# A nanobody against a RelE family toxin

A phenylalanine, one of two side by side in a loop, marks the site considered here, along with a run of three aspartates. The target is a RelE family toxin from a type II toxin-antitoxin system of an unclassified Thioalkalivibrio. All structures and outcomes here are computed predictions, not laboratory measurements.

Target: MDARDGAFVMLPVGKPFSTLFFVYRLNYKKSALKCLARMPRGERQRVTGALSRLARDPDEPALDVRPLQGREGYRLRIGRWRVLFRRQDDDLIILVLDAGARGGIYK

Starting nanobody: QVQLQESGGGLVQPGGSLRLSCAASGSISKIIAMGWYRQAPGKQRELVAAINSRGVTIYADSVKGRFTISRDNAKNTVYLQMNSLKPEDTAVYYCTATKPSTRETYWGQGTQVTVSS

Folding the sequences together gives this model.
Amino acid sequence: MDARDGAFVMLPVGKPFSTLFFVYRLNYKKSALKCLARMPRGERQRVTGALSRLARDPDEPALDVRPLQGREGYRLRIGRWRVLFRRQDDDLIILVLDAGARGGIYK
Amino acid sequence: QVQLQESGGGLVQPGGSLRLSCAASGSISKIIAMGWYRQAPGKQRELVAAINSRGVTIYADSVKGRFTISRDNAKNTVYLQMNSLKPEDTAVYYCTATKPSTRETYWGQGTQVTVSS
Repeated sequence: MDARDGAFVMLPVGKPFSTLFFVYRLNYKKSALKCLARMPRGERQRVTGALSRLARDPDEPALDVRPLQGREGYRLRIGRWRVLFRRQDDDLIILVLDAGARGGIYK
Repeated sequence: QVQLQESGGGLVQPGGSLRLSCAASGSISKIIAMGWYRQAPGKQRELVAAINSRGVTIYADSVKGRFTISRDNAKNTVYLQMNSLKPEDTAVYYCTATKPSTRETYWGQGTQVTVSS
């Protein structure tokens, strides 16, 4: 049985639910928002696209996700960009803690 | 490992009501959804209702307006209030719980609901 069978619920007529049953809400800290705002537009679209995929399935194999060393949370890599996040599975929330270019965000 | 214990099934007349309960125990952290499936003889198992950790619910069209799913977060227990029961609701009802890691789904052993005209 496909574990994702209940991920989408369509209204009888018209629009699919924009809040999917298994989809995480993305909540951003200010530092992450500031970094996103300063990214070149094309790179920002790639990063926000990857975050959308993360929210739909934080265990998606194609996403480059690794646990952080010595602290709680994870790192998502998109090209030269890294996004630090935590999963609050009990609430279906991904808390985006910080973002930055390689080497500039692990401090 | 998650263990699911259903209760509340039984025999009921058409138009009657039953309330199913399902308590989750074991490794219950990270359960993001609980729900109910049912299977009538000779039919495929089908989703009846589910509720996620934010309280969002989904229902099969055949039960909308008659069945209500709810969850007690403190007890990791899900309930299915079944009103206006029809003979076609006769089935084994299975509780489910889903974890996010691999969308891993756990199943109870089922509880029989019989609606007899």

Residues are numbered sequentially along each chain. Each design changes the nanobody and is compared with its parent, the best design so far. The starting nanobody has no reliably predicted placement on the target.

## N52L and R103T

Do N52L in CDR2 and R103T in CDR3 weaken the interaction?

Prediction: Yes, they weaken it. Neither parent nor variant docks convincingly, so contacts cannot explain the loss. The parent stays.

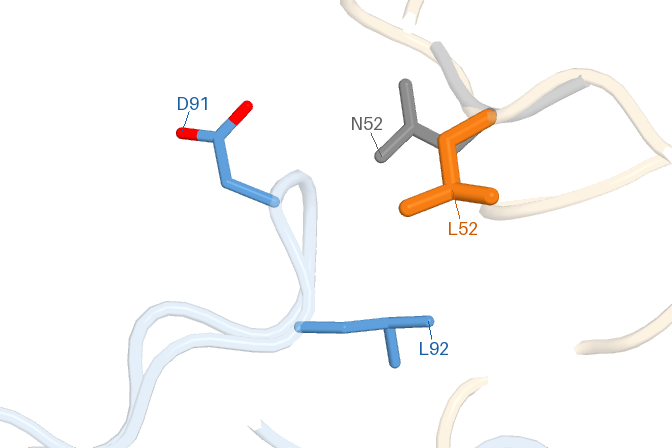
N52L near the target's Asp91 and Leu92, with the old side chain gray, the new one orange and target residues blue. Only one of the repeated predictions is pictured each time, with dashes for its possible hydrogen bonds; the description keeps to bonds found in a majority of the models.

## K30G and S53A

Are K30G in CDR1 and S53A in CDR2 expected to enhance or reduce affinity?

Prediction: Expected to enhance it. A credible pose emerges, with the Gly30 backbone hydrogen-bonding to the target's Asp90 and Ala53 resting against its Asp91 and Leu92. Small residues may let both loops approach closely, though the credit is shared. This design becomes the parent.

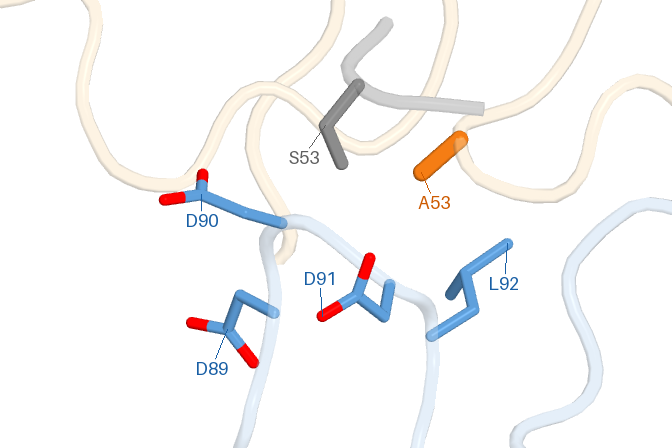
S53A beside the target's Asp89, Asp90, Asp91 and Leu92.

## R54Q, I58V and R103Y

Which way do R54Q and I58V in CDR2, with R103Y, shift affinity?

Prediction: Downward, and the pose becomes uncertain. In the parent, Arg54 hydrogen-bonds to the target's Val23 backbone and lies against Leu92, despite the like charge of Arg25 nearby. Ile58 meets the target's Phe17 and Phe21, and Arg103 its Phe22. Any of these may be missed, and the parent stays.

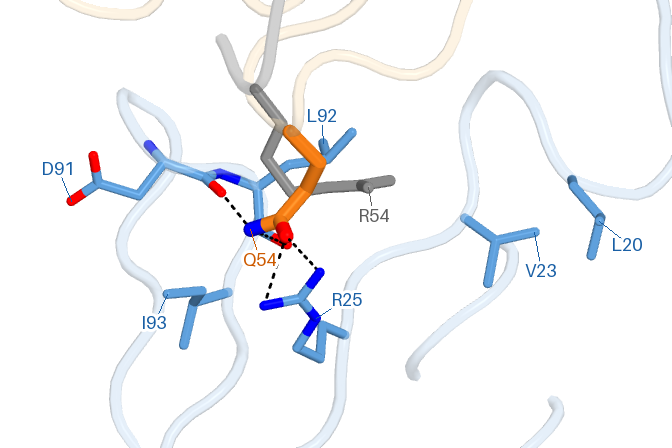
R54Q near the target's Val23, Arg25 and Leu92.

## G30L, T102I and R103F

True or false: G30L, with T102I and R103F in CDR3, would favor binding.

Prediction: False; they would strongly disfavor it. No dependable pose remains. Thr102 has no lasting contact to lose, so disturbing Gly30 at the target's Asp90, or Arg103 at its Phe22, seems the likelier cause. The changes are dropped.

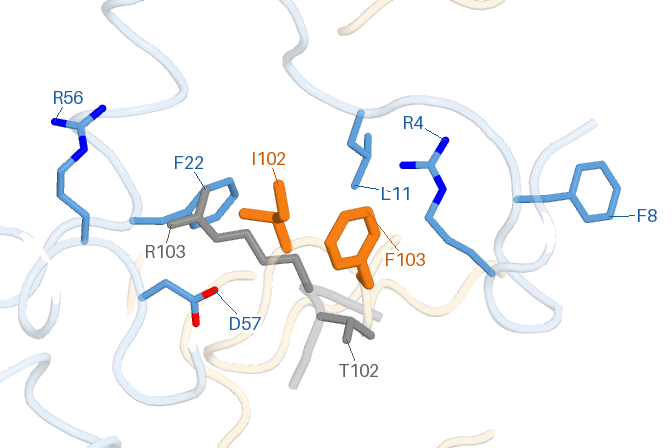
R103F and T102I with the target's Leu11, Phe22 and Arg56.

## E104Q and T105R

Do E104Q and T105R in CDR3 weaken the interaction?

Prediction: Yes, severely. The parent's Glu104 leans on the target's Ala7, while Thr105 forms a backbone-to-backbone hydrogen bond with Ala7 and contacts Val9. A long, charged arginine may fit poorly there, but the variant's placement is too doubtful to tell. The parent stays.

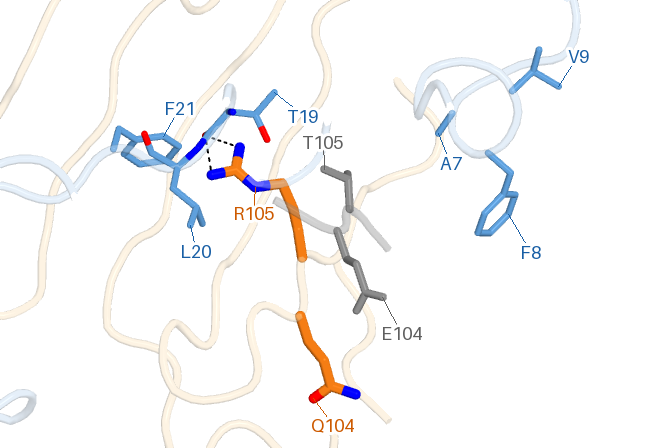
T105R and E104Q near the target's Ala7, Phe8 and Val9.

## V56Y

Is V56Y in CDR2 expected to enhance or reduce affinity?

Prediction: Expected to reduce it greatly. Val56 only grazes the target's Phe21. An aromatic ring could offer more surface, yet the pose becomes unreliable, which the contacts do not explain. The parent stays.

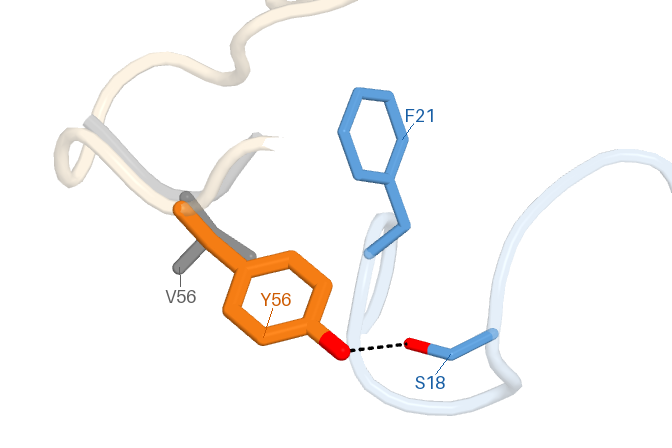
V56Y beside the target's Ser18 and Phe21.

## A53N

Which way does A53N in CDR2 shift affinity?

Prediction: Sharply downward. Ala53 nestles against the target's Asp91 and Leu92, whereas the asparagine variant finds no convincing placement. This lone change suggests that the spot has little room for a larger, polar side chain. Alanine stays.

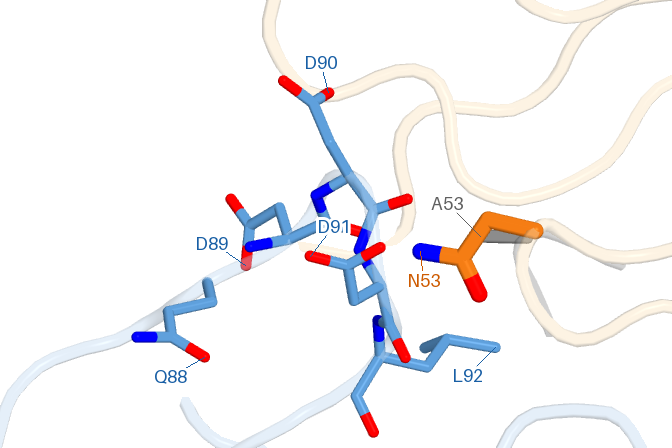
A53N laid onto the parent's pose, by the target's Asp90, Asp91 and Leu92.

## V56Y, T102N and E104L

True or false: V56Y, combined with T102N and E104L, would favor binding.

Prediction: True. Tyr56 now lies against the target's Phe21. Leu104 brushes the target's Val9 where glutamate met Ala7, position 102 still lacks a steady partner, and Thr105 loses its backbone bond to Ala7. Since V56Y alone fares badly on the same parent, the gain needs one or both CDR3 changes, perhaps because they let that loop settle differently. All three carry forward.

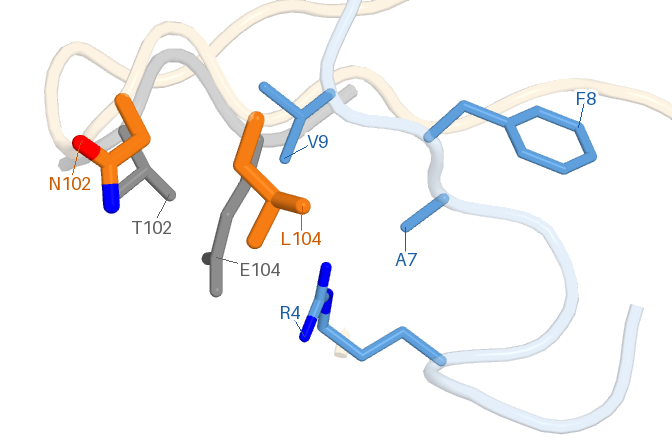
E104L and T102N near the target's Ala7, Phe8 and Val9.

## S101P

Does S101P in CDR3 weaken the interaction?

Prediction: No, the interaction tightens greatly. Ser101 hardly reaches the target's Asp59, while proline sits against it. Proline also restricts the backbone and, following the nanobody's Pro100, may hold CDR3 in a suitable shape. This design becomes the parent.

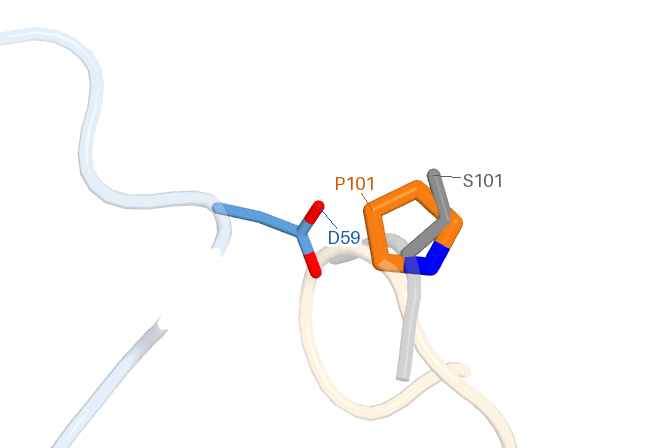
S101P beside the target's Asp59.

## I31Q, I51R and T105E

Are I31Q in CDR1, I51R in CDR2 and T105E expected to enhance or reduce affinity?

Prediction: Expected to reduce it greatly, with no trustworthy pose. The parent's contacts here are light: Ile31 with the target's Asp89 and Asp90, Ile51 with its Phe21, and Thr105 with its Val9. New charges beside hydrophobic residues may be costly, or the isoleucines may support the nanobody's loops. The parent stays.

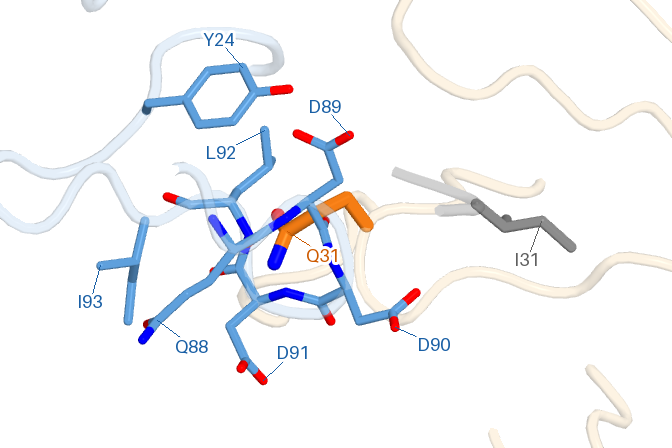
I31Q laid onto the parent's pose, near the target's Asp89 and Asp90.

## A53S, Y56I and L104E

Which way do A53S, Y56I and L104E shift affinity?

Prediction: Steeply downward, and the pose moves. Ser53 gains hydrogen bonds to the target's backbone at Asp89, Asp90 and Leu92. However, Ile56 only skims the target's Phe21, and Glu104 gives up leucine's contact with Val9. The new bonds apparently cannot make up for the lost hydrophobic packing. The parent stays.

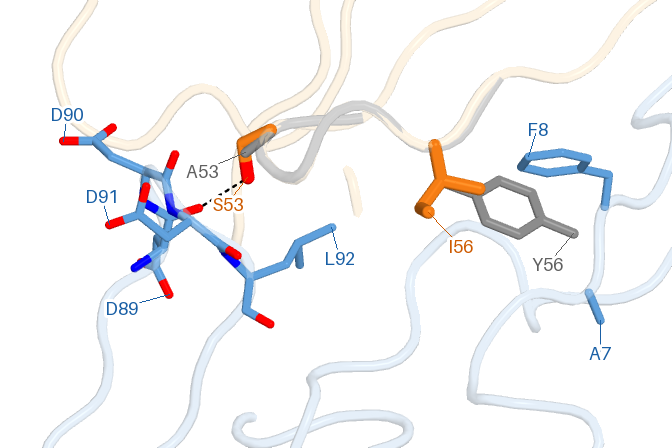
A53S and Y56I, with the target's Asp89, Asp90, Asp91 and Leu92 drawn.

## G30P, I32V and Y106W

True or false: G30P and I32V in CDR1, with Y106W in CDR3, would favor binding.

Prediction: False; they would disfavor it. Pro30, lacking a backbone NH, trades glycine's bond to the target's Asp90 for contact with Asp89. Val32 keeps isoleucine's partners, the target's Phe22, Asp89 and Leu92, and Trp106 meets Ala7 where tyrosine grazed Gly6. The nanobody's Ser29 and Ile31 gain bonds to Asp90 and its Ala33 reaches Phe22, while its Arg54 leaves Arg25. These exchanges offer no clear explanation. The parent stays.

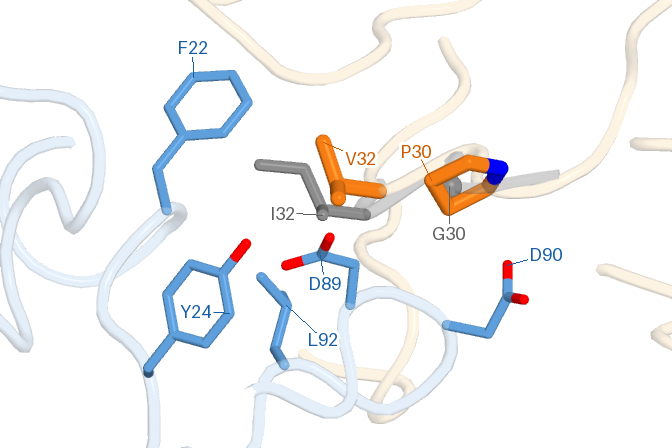
I32V and G30P near the target's Phe22, Asp89, Asp90 and Leu92.

## N52D and R54Y

Do N52D and R54Y in CDR2 weaken the interaction?

Prediction: Yes, drastically, leaving the placement in doubt. In the parent, Asn52 hydrogen-bonds to the target's Phe21 backbone, and Arg54 to its Val23 and Leu92 backbone. Aspartate's side chain cannot donate a hydrogen bond, and tyrosine cannot match arginine's several donors. Both also make CDR2 more negative near the target's Asp91. Either could matter, and neither is kept.

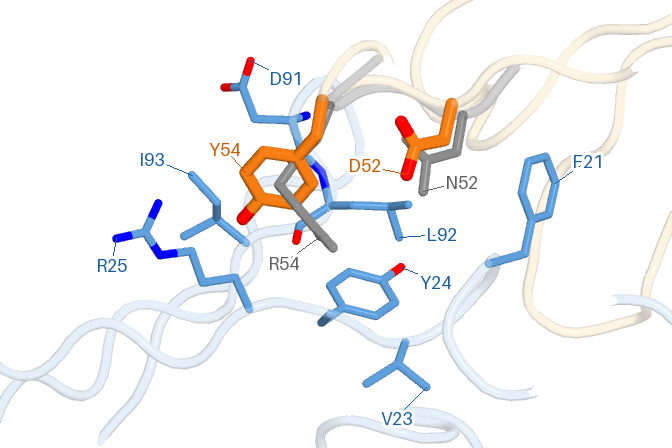
R54Y and N52D laid onto the parent's pose, by the target's Phe21, Val23 and Leu92.

## A50N, A53G and Y106V

Are A50N and A53G in CDR2, with Y106V, expected to enhance or reduce affinity?

Prediction: Expected to reduce it greatly, with no clear pose. Asparagine may crowd the target's Phe21, which Ala50 contacts, and glycine removes the methyl group facing its Asp91 and Leu92. Tyr106 has only a glancing contact with the target's Gly6 to lose. The parent stays.

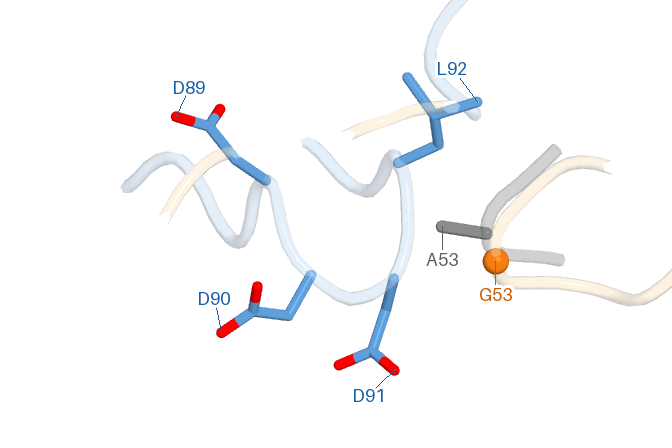
A53G laid onto the parent's pose, beside the target's Asp91 and Leu92.

## R103G and L104T

Which way do R103G and L104T in CDR3 shift affinity?

Prediction: Downward. Arg103 lies against the target's Phe22 and hydrogen-bonds to its Arg56 backbone, whereas glycine merely brushes Val9 and Leu11. Thr104 loses leucine's contact with the target's Val9. The shorter residues probably leave this hydrophobic surface less covered. The parent stays.

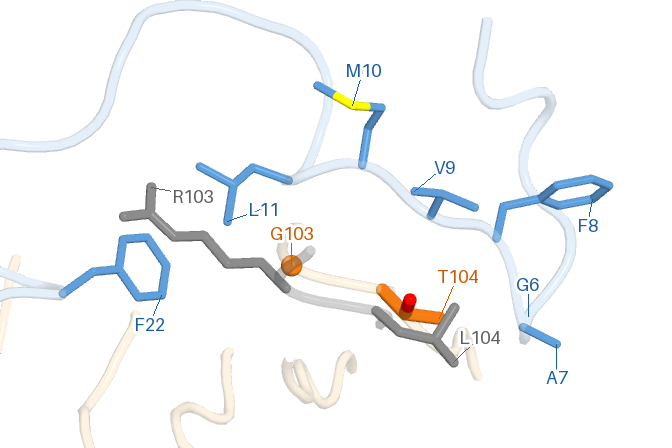
R103G and L104T near the target's Val9, Leu11 and Phe22.

## A33K and P100M

True or false: A33K in CDR1 and P100M in CDR3 would favor binding.

Prediction: False; they would strongly disfavor it. Lys33 adds the target's Phe22 to alanine's contact with Phe21. Met100 presses on the target's Pro58 and Asp89, where proline lightly touches Tyr24, Asp59, Arg87 and Asp89. The pose moves, and Pro101 leaves the target's Asp59 as Asn102 gains a backbone bond to it. A charge among aromatic rings or a looser CDR3 could be responsible. The parent stays.

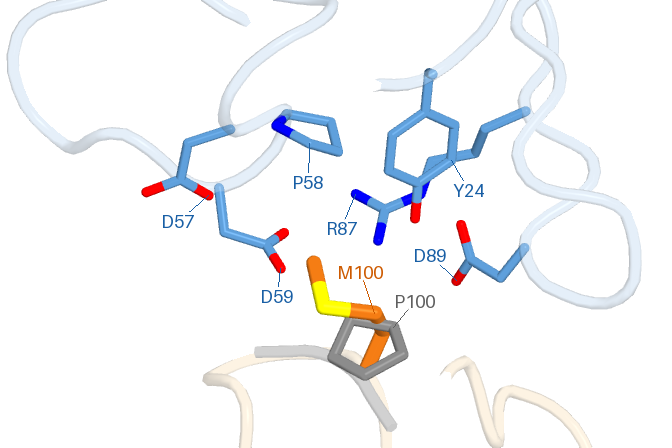
P100M near the target's Pro58, Asp59 and Asp89.

## Y56H

Does Y56H in CDR2 weaken the interaction?

Prediction: No, it is essentially unaffected. Histidine only lightly touches the target's Ser18 and Phe21, so tyrosine's fuller contact with Phe21 seems dispensable in this parent. With no clear gain, tyrosine stays.

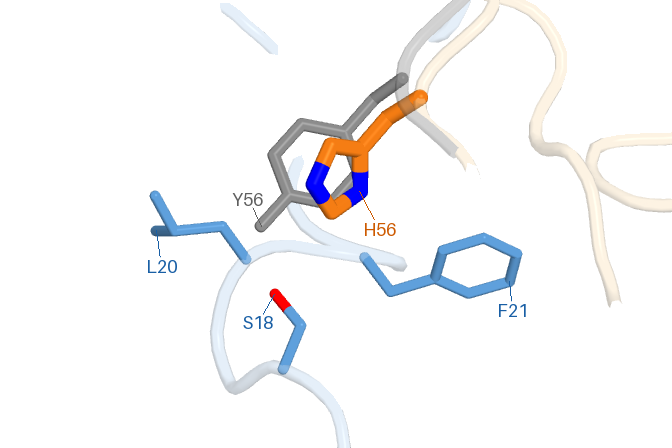
Y56H beside the target's Ser18, Leu20 and Phe21.

## The resulting nanobody

The best design carries K30G, S53A, V56Y, S101P, T102N and E104L. It has a confidently modelled interface and is predicted to bind far better than the start.

Final nanobody: QVQLQESGGGLVQPGGSLRLSCAASGSISGIIAMGWYRQAPGKQRELVAAINARGYTIYADSVKGRFTISRDNAKNTVYLQMNSLKPEDTAVYYCTATKPPNRLTYWGQGTQVTVSS

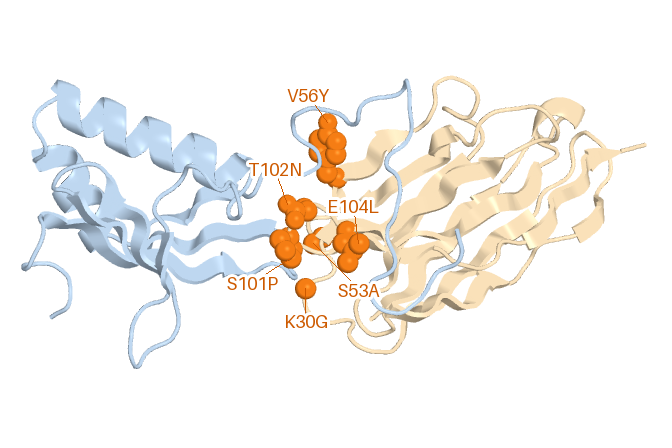
The whole final complex, with the target pale blue, the nanobody pale orange and side chains that differ from the start as orange spheres.

## What this target wants

The predictions favor close packing around the target's Phe21, supplied by the nanobody's Ala33, Ala50, Asn52, Ile58 and Tyr56, for which histidine serves about as well. The target's Phe17 meets Leu47 and Ile58, its Phe22 meets Ile32 and Arg103, and its Val9 meets the hydrophobic Leu104 and Trp107.

At the target's Asp89 to Leu92, they favor small residues, Gly30 and Ala53. Hydrogen-bond donors at Asn52, Arg54 and Arg103 engage the target's backbone, although these were only changed in combinations. Proline at 101, against the target's Asp59, gives the clearest single predicted gain.

The predictions argue against asparagine at 53 and, less directly, against new charges beside the hydrophobic patches, shorter residues at 103 and 104, and replacing Pro100. Extra contacts do not ensure better predicted binding, and a change such as V56Y can fare very differently depending on what accompanies it.